Substitutions in a nanobody against a Spirochaetia DUF5655 protein

The target is a DUF5655 domain-containing protein from Spirochaetia: MDIQTFFASFPESYKIYLVVNEVIDALGPSVVQITTSQIRYTASHHFAYLWIPGRYQKGRVAPLVLSIPLPYVDATVEWKEVVEVSPKVFMHHKELWTSSDLDHRLVHILRSSYAQ

The starting nanobody, numbered sequentially along its chain: QVQLQESGGGLVQPGGSLRLSCAASGFTSNIDAMGWFRQAPGKEREFVAASNTGETYINYADSVKGRFTISTDNAKNTVYLQMNSLNSGDTAVYYCAAIQLTRRGGRIRQSKYYWGQGTQVTVSS

Predicted starting complex, target first:
Amino acid sequence: MDIQTFFASFPESYKIYLVVNEVIDALGPSVVQITTSQIRYTASHHFAYLWIPGRYQKGRVAPLVLSIPLPYVDATVEWKEVVEVSPKVFMHHKELWTSSDLDHRLVHILRSSYAQ
Amino acid sequence: QVQLQESGGGLVQPGGSLRLSCAASGFTSNIDAMGWFRQAPGKEREFVAASNTGETYINYADSVKGRFTISTDNAKNTVYLQMNSLNSGDTAVYYCAAIQLTRRGGRIRQSKYYWGQGTQVTVSS
Repeated sequence: MDIQTFFASFPESYKIYLVVNEVIDALGPSVVQITTSQIRYTASHHFAYLWIPGRYQKGRVAPLVLSIPLPYVDATVEWKEVVEVSPKVFMHHKELWTSSDLDHRLVHILRSSYAQ
Repeated sequence: QVQLQESGGGLVQPGGSLRLSCAASGFTSNIDAMGWFRQAPGKEREFVAASNTGETYINYADSVKGRFTISTDNAKNTVYLQMNSLNSGDTAVYYCAAIQLTRRGGRIRQSKYYWGQGTQVTVSS
């Protein structure tokens, strides 16, 4: 699946994705995998995921979610949710309503996950 | 009844120091991370300092690095913020936050967030 197909019905999500993708590109090399459900970024490990809540939920939901696995529970960002998906792996979910929600602190966390 | 109770705020002159405390009570299991945020009038709430339980991951906002120190007393579920070399830019309401992962409807642990009521810090000459 390609990026155009993934965002075809979600133009607001695509606008935010462009900013997020540019920030992720600036971290360094990564491999991108796109499925019907998510975009996954991989370097030394899977360090970031993007998905569209509106694909699965009706009503007012965020255009895009950024999910970041860390080996610890982070308290520096106000996360929508943090889930322990396996021992010592904590998935941190952040709603992105606009590109400004990708702030300096969130970029720092992305870089931390990338460097794991 | 779960509560976060902040203390140690007040009025201080530039260059002065304050120590904030945040005591957590009513938790049935260990807290996974605690931290401090602040909000100045007309601004969005911003991150100040945070630590996971065990202090293996400690982070500071750039504006406070070298001046503020977070520490924890896990036996008391208490987090501290030592604030040195205060300046007018540090004037804000300081909020304590705690994150606890609990089981909800199965095996998967999910976050629950707790916030204190805030304590005012005012730096003025």

All structures and effects on binding here are computed estimates, untested by experiment.

Q: The binder's Ala33 (CDR1) rests on target Val73, and its Tyr57 (CDR2) on target Tyr72. Which way would A33V+Y57W move binding?

A: Sharply downward, in the prediction, with no reliable docking. Both side chains grow, so either may crowd this target loop. The starting design stays.

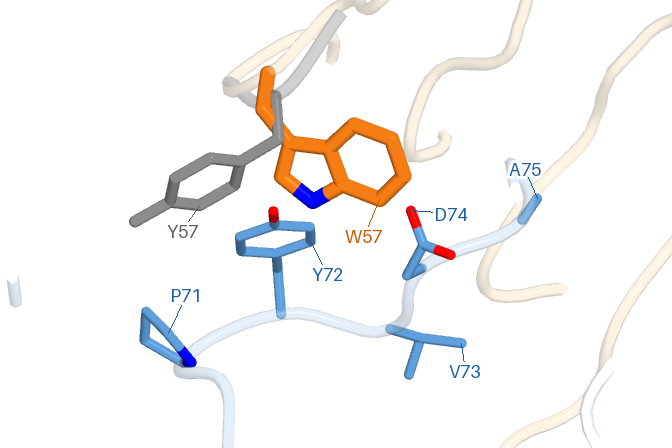
Y57W laid onto the earlier pose near Tyr72 and Val73, with the old side chain gray, the new one orange and target residues blue. Each close-up shows one of several predicted models, with close polar atoms joined by dashes; a bond that most other predictions lack is treated as absent in the text.

Q: The binder's Met34 (CDR1) grazes target Ala75, and its Tyr113 (CDR3) lies against target Trp79. With M34I+Y113D, is binding tightened or loosened?

A: Greatly loosened, the model suggests, and the pose is uncertain. Aspartate may be repelled by the target's Glu78, though M34I could contribute. Both are dropped.

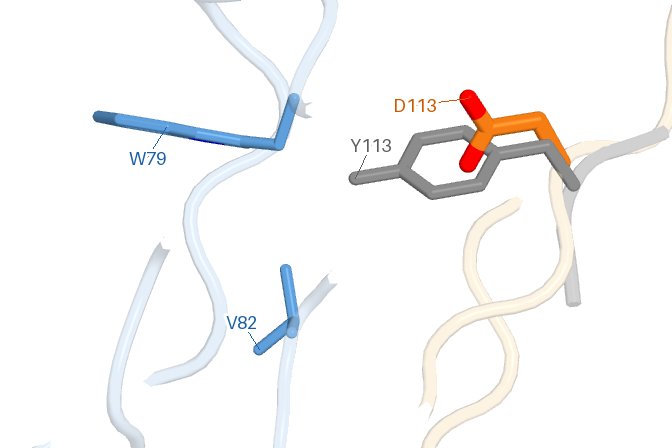
Y113D laid onto the earlier pose, with target Trp79 and Val82.

Q: The binder's Asp32 and Ala33 both touch target Val73. Should I prioritize D32G+A33D?

A: No, predicted binding falls steeply, and no dependable complex emerges. Glycine removes a side chain and aspartate brings charge against a hydrophobic valine, either of which could be costly.

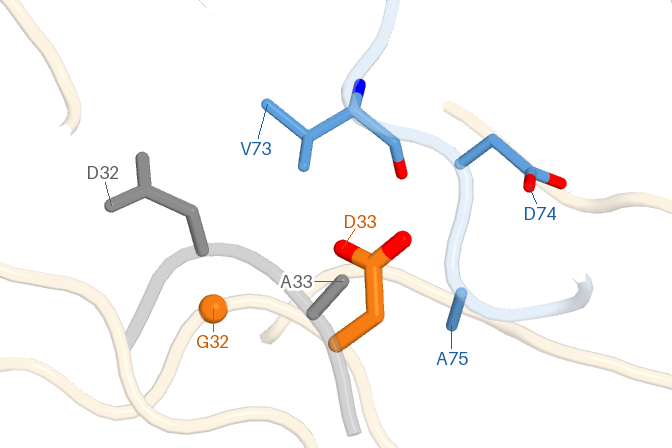
D32G+A33D beside target Val73, Asp74 and Ala75.

Q: The binder's Arg109 (CDR3) meets target Glu84 through backbone hydrogen bonding, packing and a salt bridge. Does R109H show enhanced affinity over the best design so far?

A: No, predicted affinity is much diminished, with no clear placement. This substitution alone is responsible. The shorter, mostly neutral histidine probably cannot match arginine's reach along an acidic target strand.

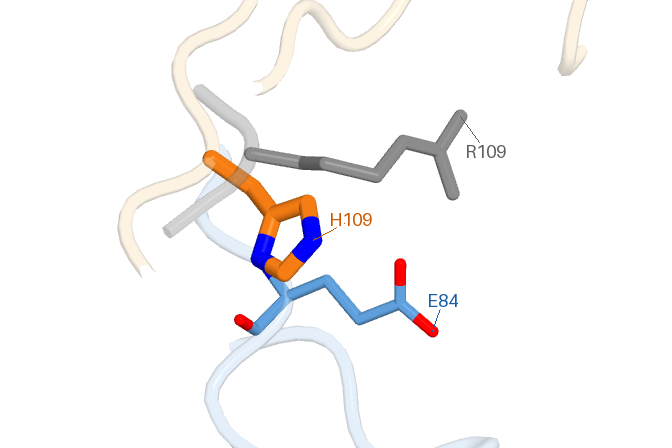
R109H beside target Glu84.

Q: The binder's Asn52 (CDR2) brushes target Tyr72 and Val73, while its Leu101 (CDR3) nestles against target Val73, Glu84 and Phe90. Does binding survive N52E+L101D intact?

A: No, it is predicted to weaken greatly, and the docking is unresolved. Aspartate seems ill suited to a greasy patch bordered by glutamate, but N52E also adds negative charge.

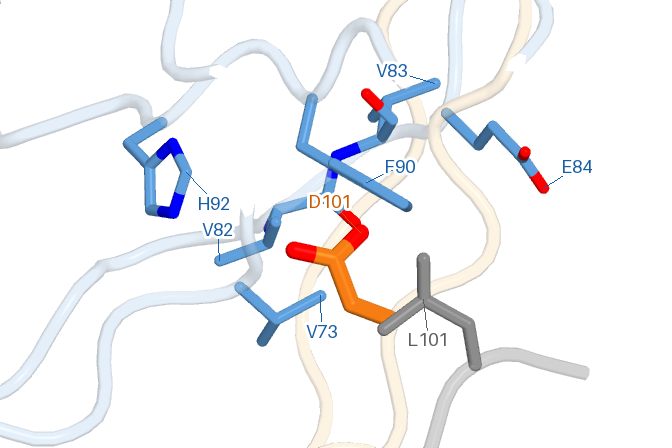
L101D laid onto the earlier pose among target Val73, Glu84 and Phe90.

Q: The binder's Asp32, Arg109 and Gln110 contact target Val73, Glu84 and Val83, respectively. How does D32Y+R109Y+Q110L bind compared with the best design so far?

A: Far more weakly, by prediction, with no trustworthy pose. Losing Arg109 is a plausible cause given the histidine result, although this step cannot separate the substitutions.

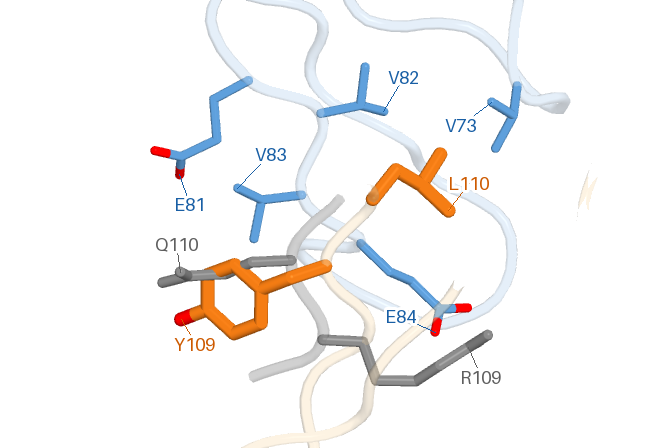
R109Y+Q110L with target Val82, Val83 and Glu84.

Q: The binder's Tyr57 touches target Tyr72, its Leu101 the patch around target Phe90, and its Tyr113 target Trp79. In what direction, if any, would Y57K+L101I+Y113F move binding?

A: Steeply downward, as modeled, and the nanobody finds no settled position. Lysine gives up an aromatic contact, isoleucine branches differently and phenylalanine lacks a hydroxyl. Which matters is unclear.

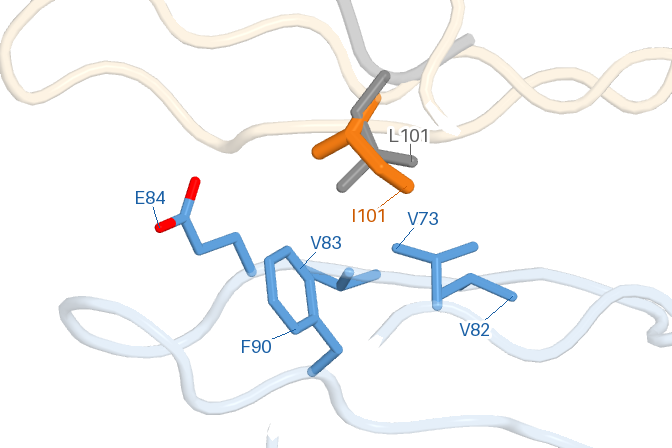
L101I near target Val73, Glu84 and Phe90.

Q: The binder's Asn59 (CDR2) touches target Thr76, while its Arg109 and Ser111 pair through their backbones with target Glu84 and Val82. Does N59S+R109L+S111N tighten or loosen binding?

A: It loosens predicted binding considerably, leaving the arrangement in doubt. Backbone bonds need no particular side chain, but changing these residues may unsettle the CDR3 conformation that presents them.

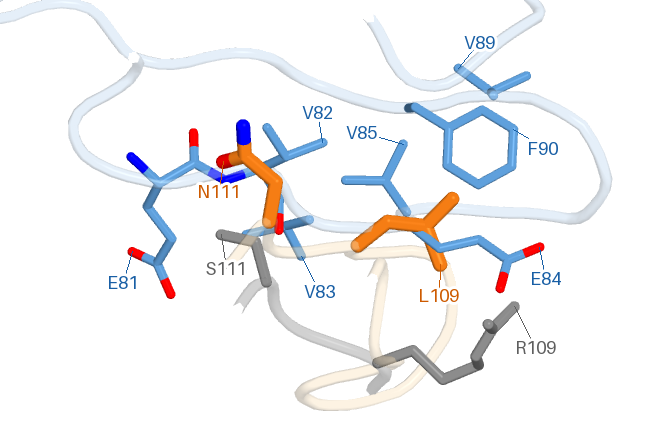
R109L+S111N laid onto the earlier pose along target Val82, Val83 and Glu84.

Q: In CDR3, Ile99 rests on target Val73 and Ala75, Leu101 reaches target Phe90, and Ser111 hydrogen-bonds to target Val82. Is I99L+L101R+S111T worth prioritizing?

A: No, expected binding drops a long way, without a credible pose. Arginine may fit poorly into leucine's hydrophobic site, though it is not tested alone. The starting design still stands.

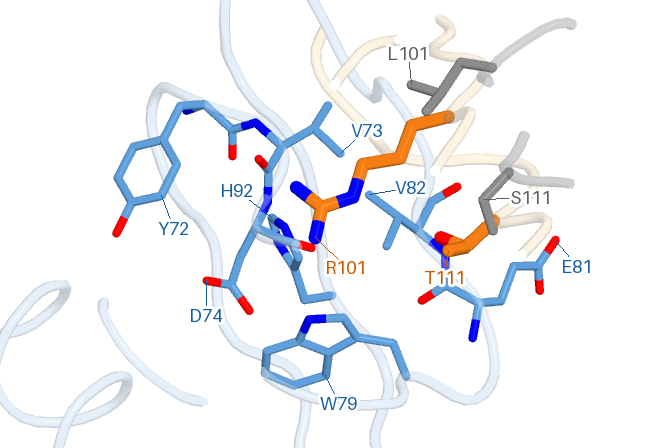
L101R+S111T laid onto the earlier pose near target Val73, Trp79 and Val82.

Q: The binder's Ile108 (CDR3) only skims target Val83 and Glu84. Does I108L enhance affinity?

A: Yes, predicted affinity is enhanced. Leu108 settles against target Val83, while the binder's framework Phe37 loses contact with target Thr76. Moving the branch point away from the backbone probably lets the side chain fit the valine better. I108L is carried forward.

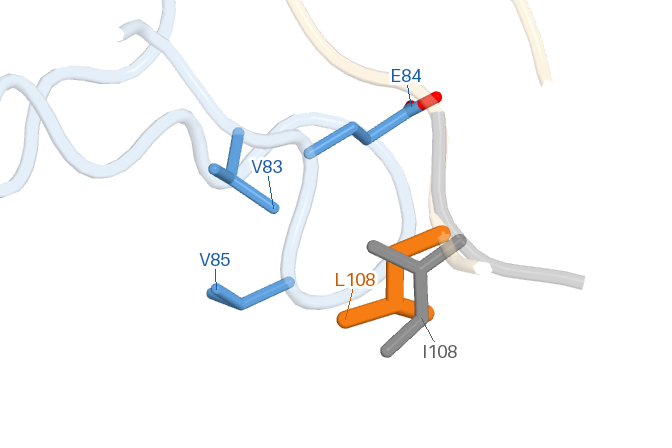
I108L beside target Val83, Glu84 and Val85.

Q: The binder's Ala50 (CDR2) sits against target Ala75. Does binding come through A50R intact?

A: No, modeled binding weakens drastically, and no convincing complex forms. Two alanines in contact suggest a close fit with little room for a long, charged side chain. Ala50 stays.

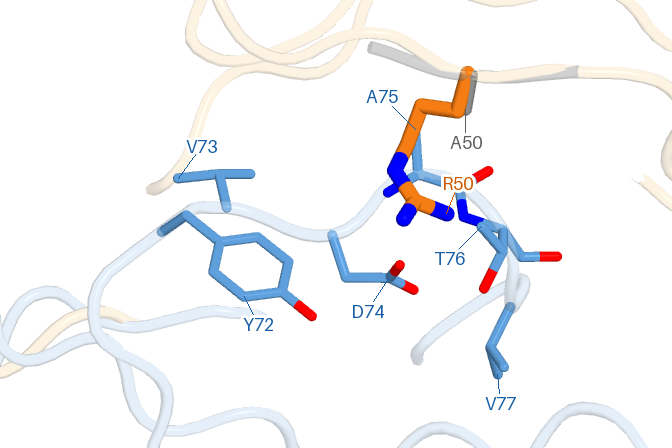
A50R laid onto the earlier pose near target Ala75 and Thr76.

Q: The binder's Met34 lightly touches target Ala75, and its Gln110 lies on target Val83. How does M34Y+Q110L compare with the best design so far?

A: It is predicted to bind more tightly. Tyr34 still only grazes target Ala75, Leu110 keeps the contact with target Val83, and the binder's Asn59 trades packing for a hydrogen bond with target Thr76. Leucine plausibly suits valine better than glutamine does, but the credit cannot be divided. The earlier loss involving Q110L may therefore reflect its companions. Both substitutions join I108L.

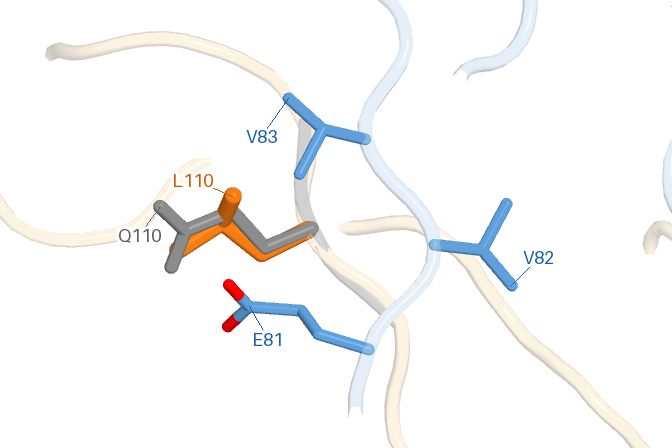
Q110L with target Glu81, Val82 and Val83.

Q: The binder's Leu108 leans on target Val83, and its Tyr113 now hydrogen-bonds to the backbone of target Trp79. Which way would L108M+Y113E move binding?

A: Far downward, by the estimate, with an uncertain pose. Glutamate again puts negative charge near target Glu78, and flexible methionine may fit less snugly than leucine. Neither is kept.

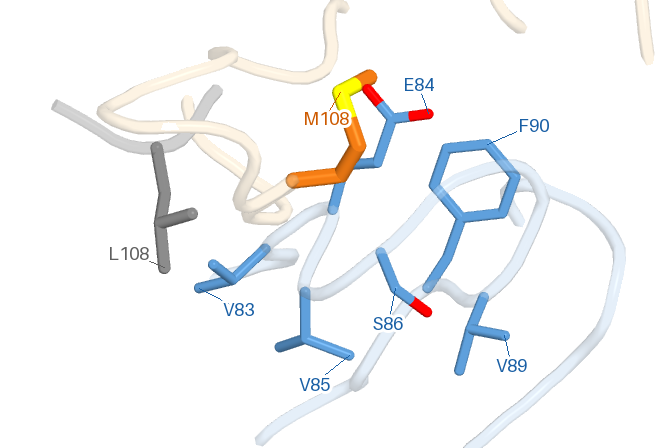
L108M laid onto the earlier pose near target Val83, Glu84 and Val85.

Q: The binder's Asp32 touches target Val73, its Ile99 target Val73 and Ala75, and its Tyr113 the backbone of target Trp79. With D32K+I99V+Y113K, is binding tightened or loosened?

A: Tightened, according to the model. Lys32 and Val99 keep their predecessors' contacts. Lys113 lies along target Glu78, forms a salt bridge with it and hydrogen-bonds to the backbone of target Ala75, while the binder's framework Arg45 gives up its own bridge to that glutamate.

CDR3 also rearranges. Leu108 leaves target Val83 to pair with the backbone of target Glu84, Arg107 moves onto that valine, and Leu101 loses touch with Glu84. The binder's Phe37 regains target Thr76. Charge complementarity is a likely explanation, consistent with the losses when position 113 was acidic, though no substitution is isolated. All three are carried forward.

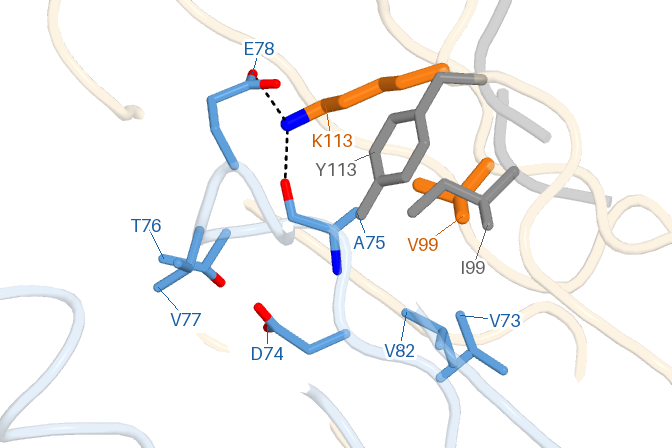
I99V+Y113K with target Val73, Ala75 and Glu78.

Q: The binder's Asn52 now rests on target Tyr72, its Leu108 pairs with target Glu84, and its Leu110 packs and hydrogen-bonds along target Glu81 and Val82. Should I prioritize N52L+L108M+L110F?

A: No, predicted binding falls heavily, and the docking becomes unreliable. Changing both leucines may disrupt the strand pairing, or position 52 may need its small polar side chain. None is kept.

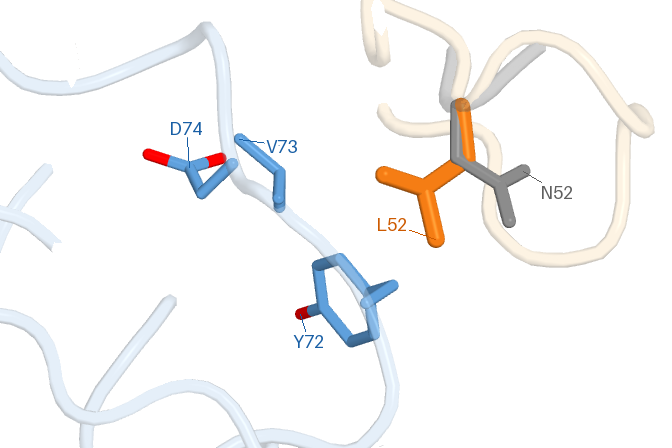
N52L laid onto the earlier pose beside target Tyr72, Val73 and Asp74.

The best design overall carries D32K+M34Y+I99V+I108L+Q110L+Y113K. It is predicted to bind far better than the start, with a confidently modeled interface.

Its sequence: QVQLQESGGGLVQPGGSLRLSCAASGFTSNIKAYGWFRQAPGKEREFVAASNTGETYINYADSVKGRFTISTDNAKNTVYLQMNSLNSGDTAVYYCAAVQLTRRGGRLRLSKKYWGQGTQVTVSS

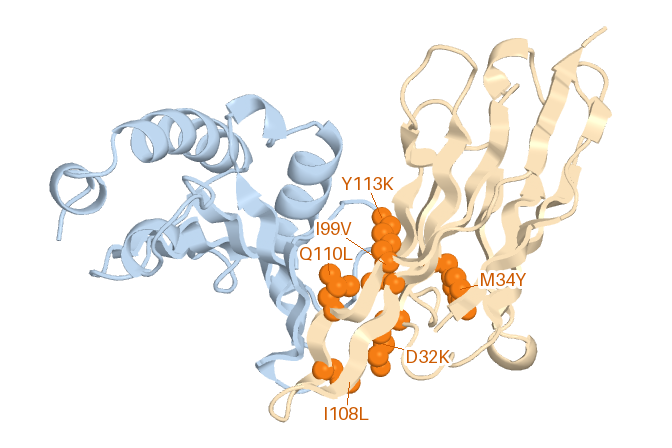
The final complex, with the target pale blue, the binder pale orange and side chains that differ from the start as orange spheres.

The predictions favor a binder that covers the target's loop from Pro71 to Glu78 and pairs with its strand from Glu81 to Glu84. Against target Val73, Ala75 and Phe90, they favor compact hydrophobic side chains: the binder's Ala33, Ala50, Val99 and Leu101. The binder's Tyr57 and Asn52 cover target Tyr72, its Phe37 and Phe47 meet target Thr76, and its Asn59 hydrogen-bonds to target Thr76 and His108.

Along the strand, the models favor leucines at binder positions 108 and 110, whose backbones pair with target Glu84 and Val82. Positive charge suits the acidic surroundings, with the binder's Lys113 bridging to target Glu78 and its Arg104 to target Glu81. The binder's Arg109 appears worth keeping, although it ends up against target Val83, so its original salt bridge cannot be the whole explanation.

The clearest things to avoid are arginine at binder position 50 and histidine at 109, each predicted to be very costly alone. Acidic residues at 33, 52, 101 or 113, and any replacement of Leu101, also look unfavorable, though that evidence comes only from combined substitutions.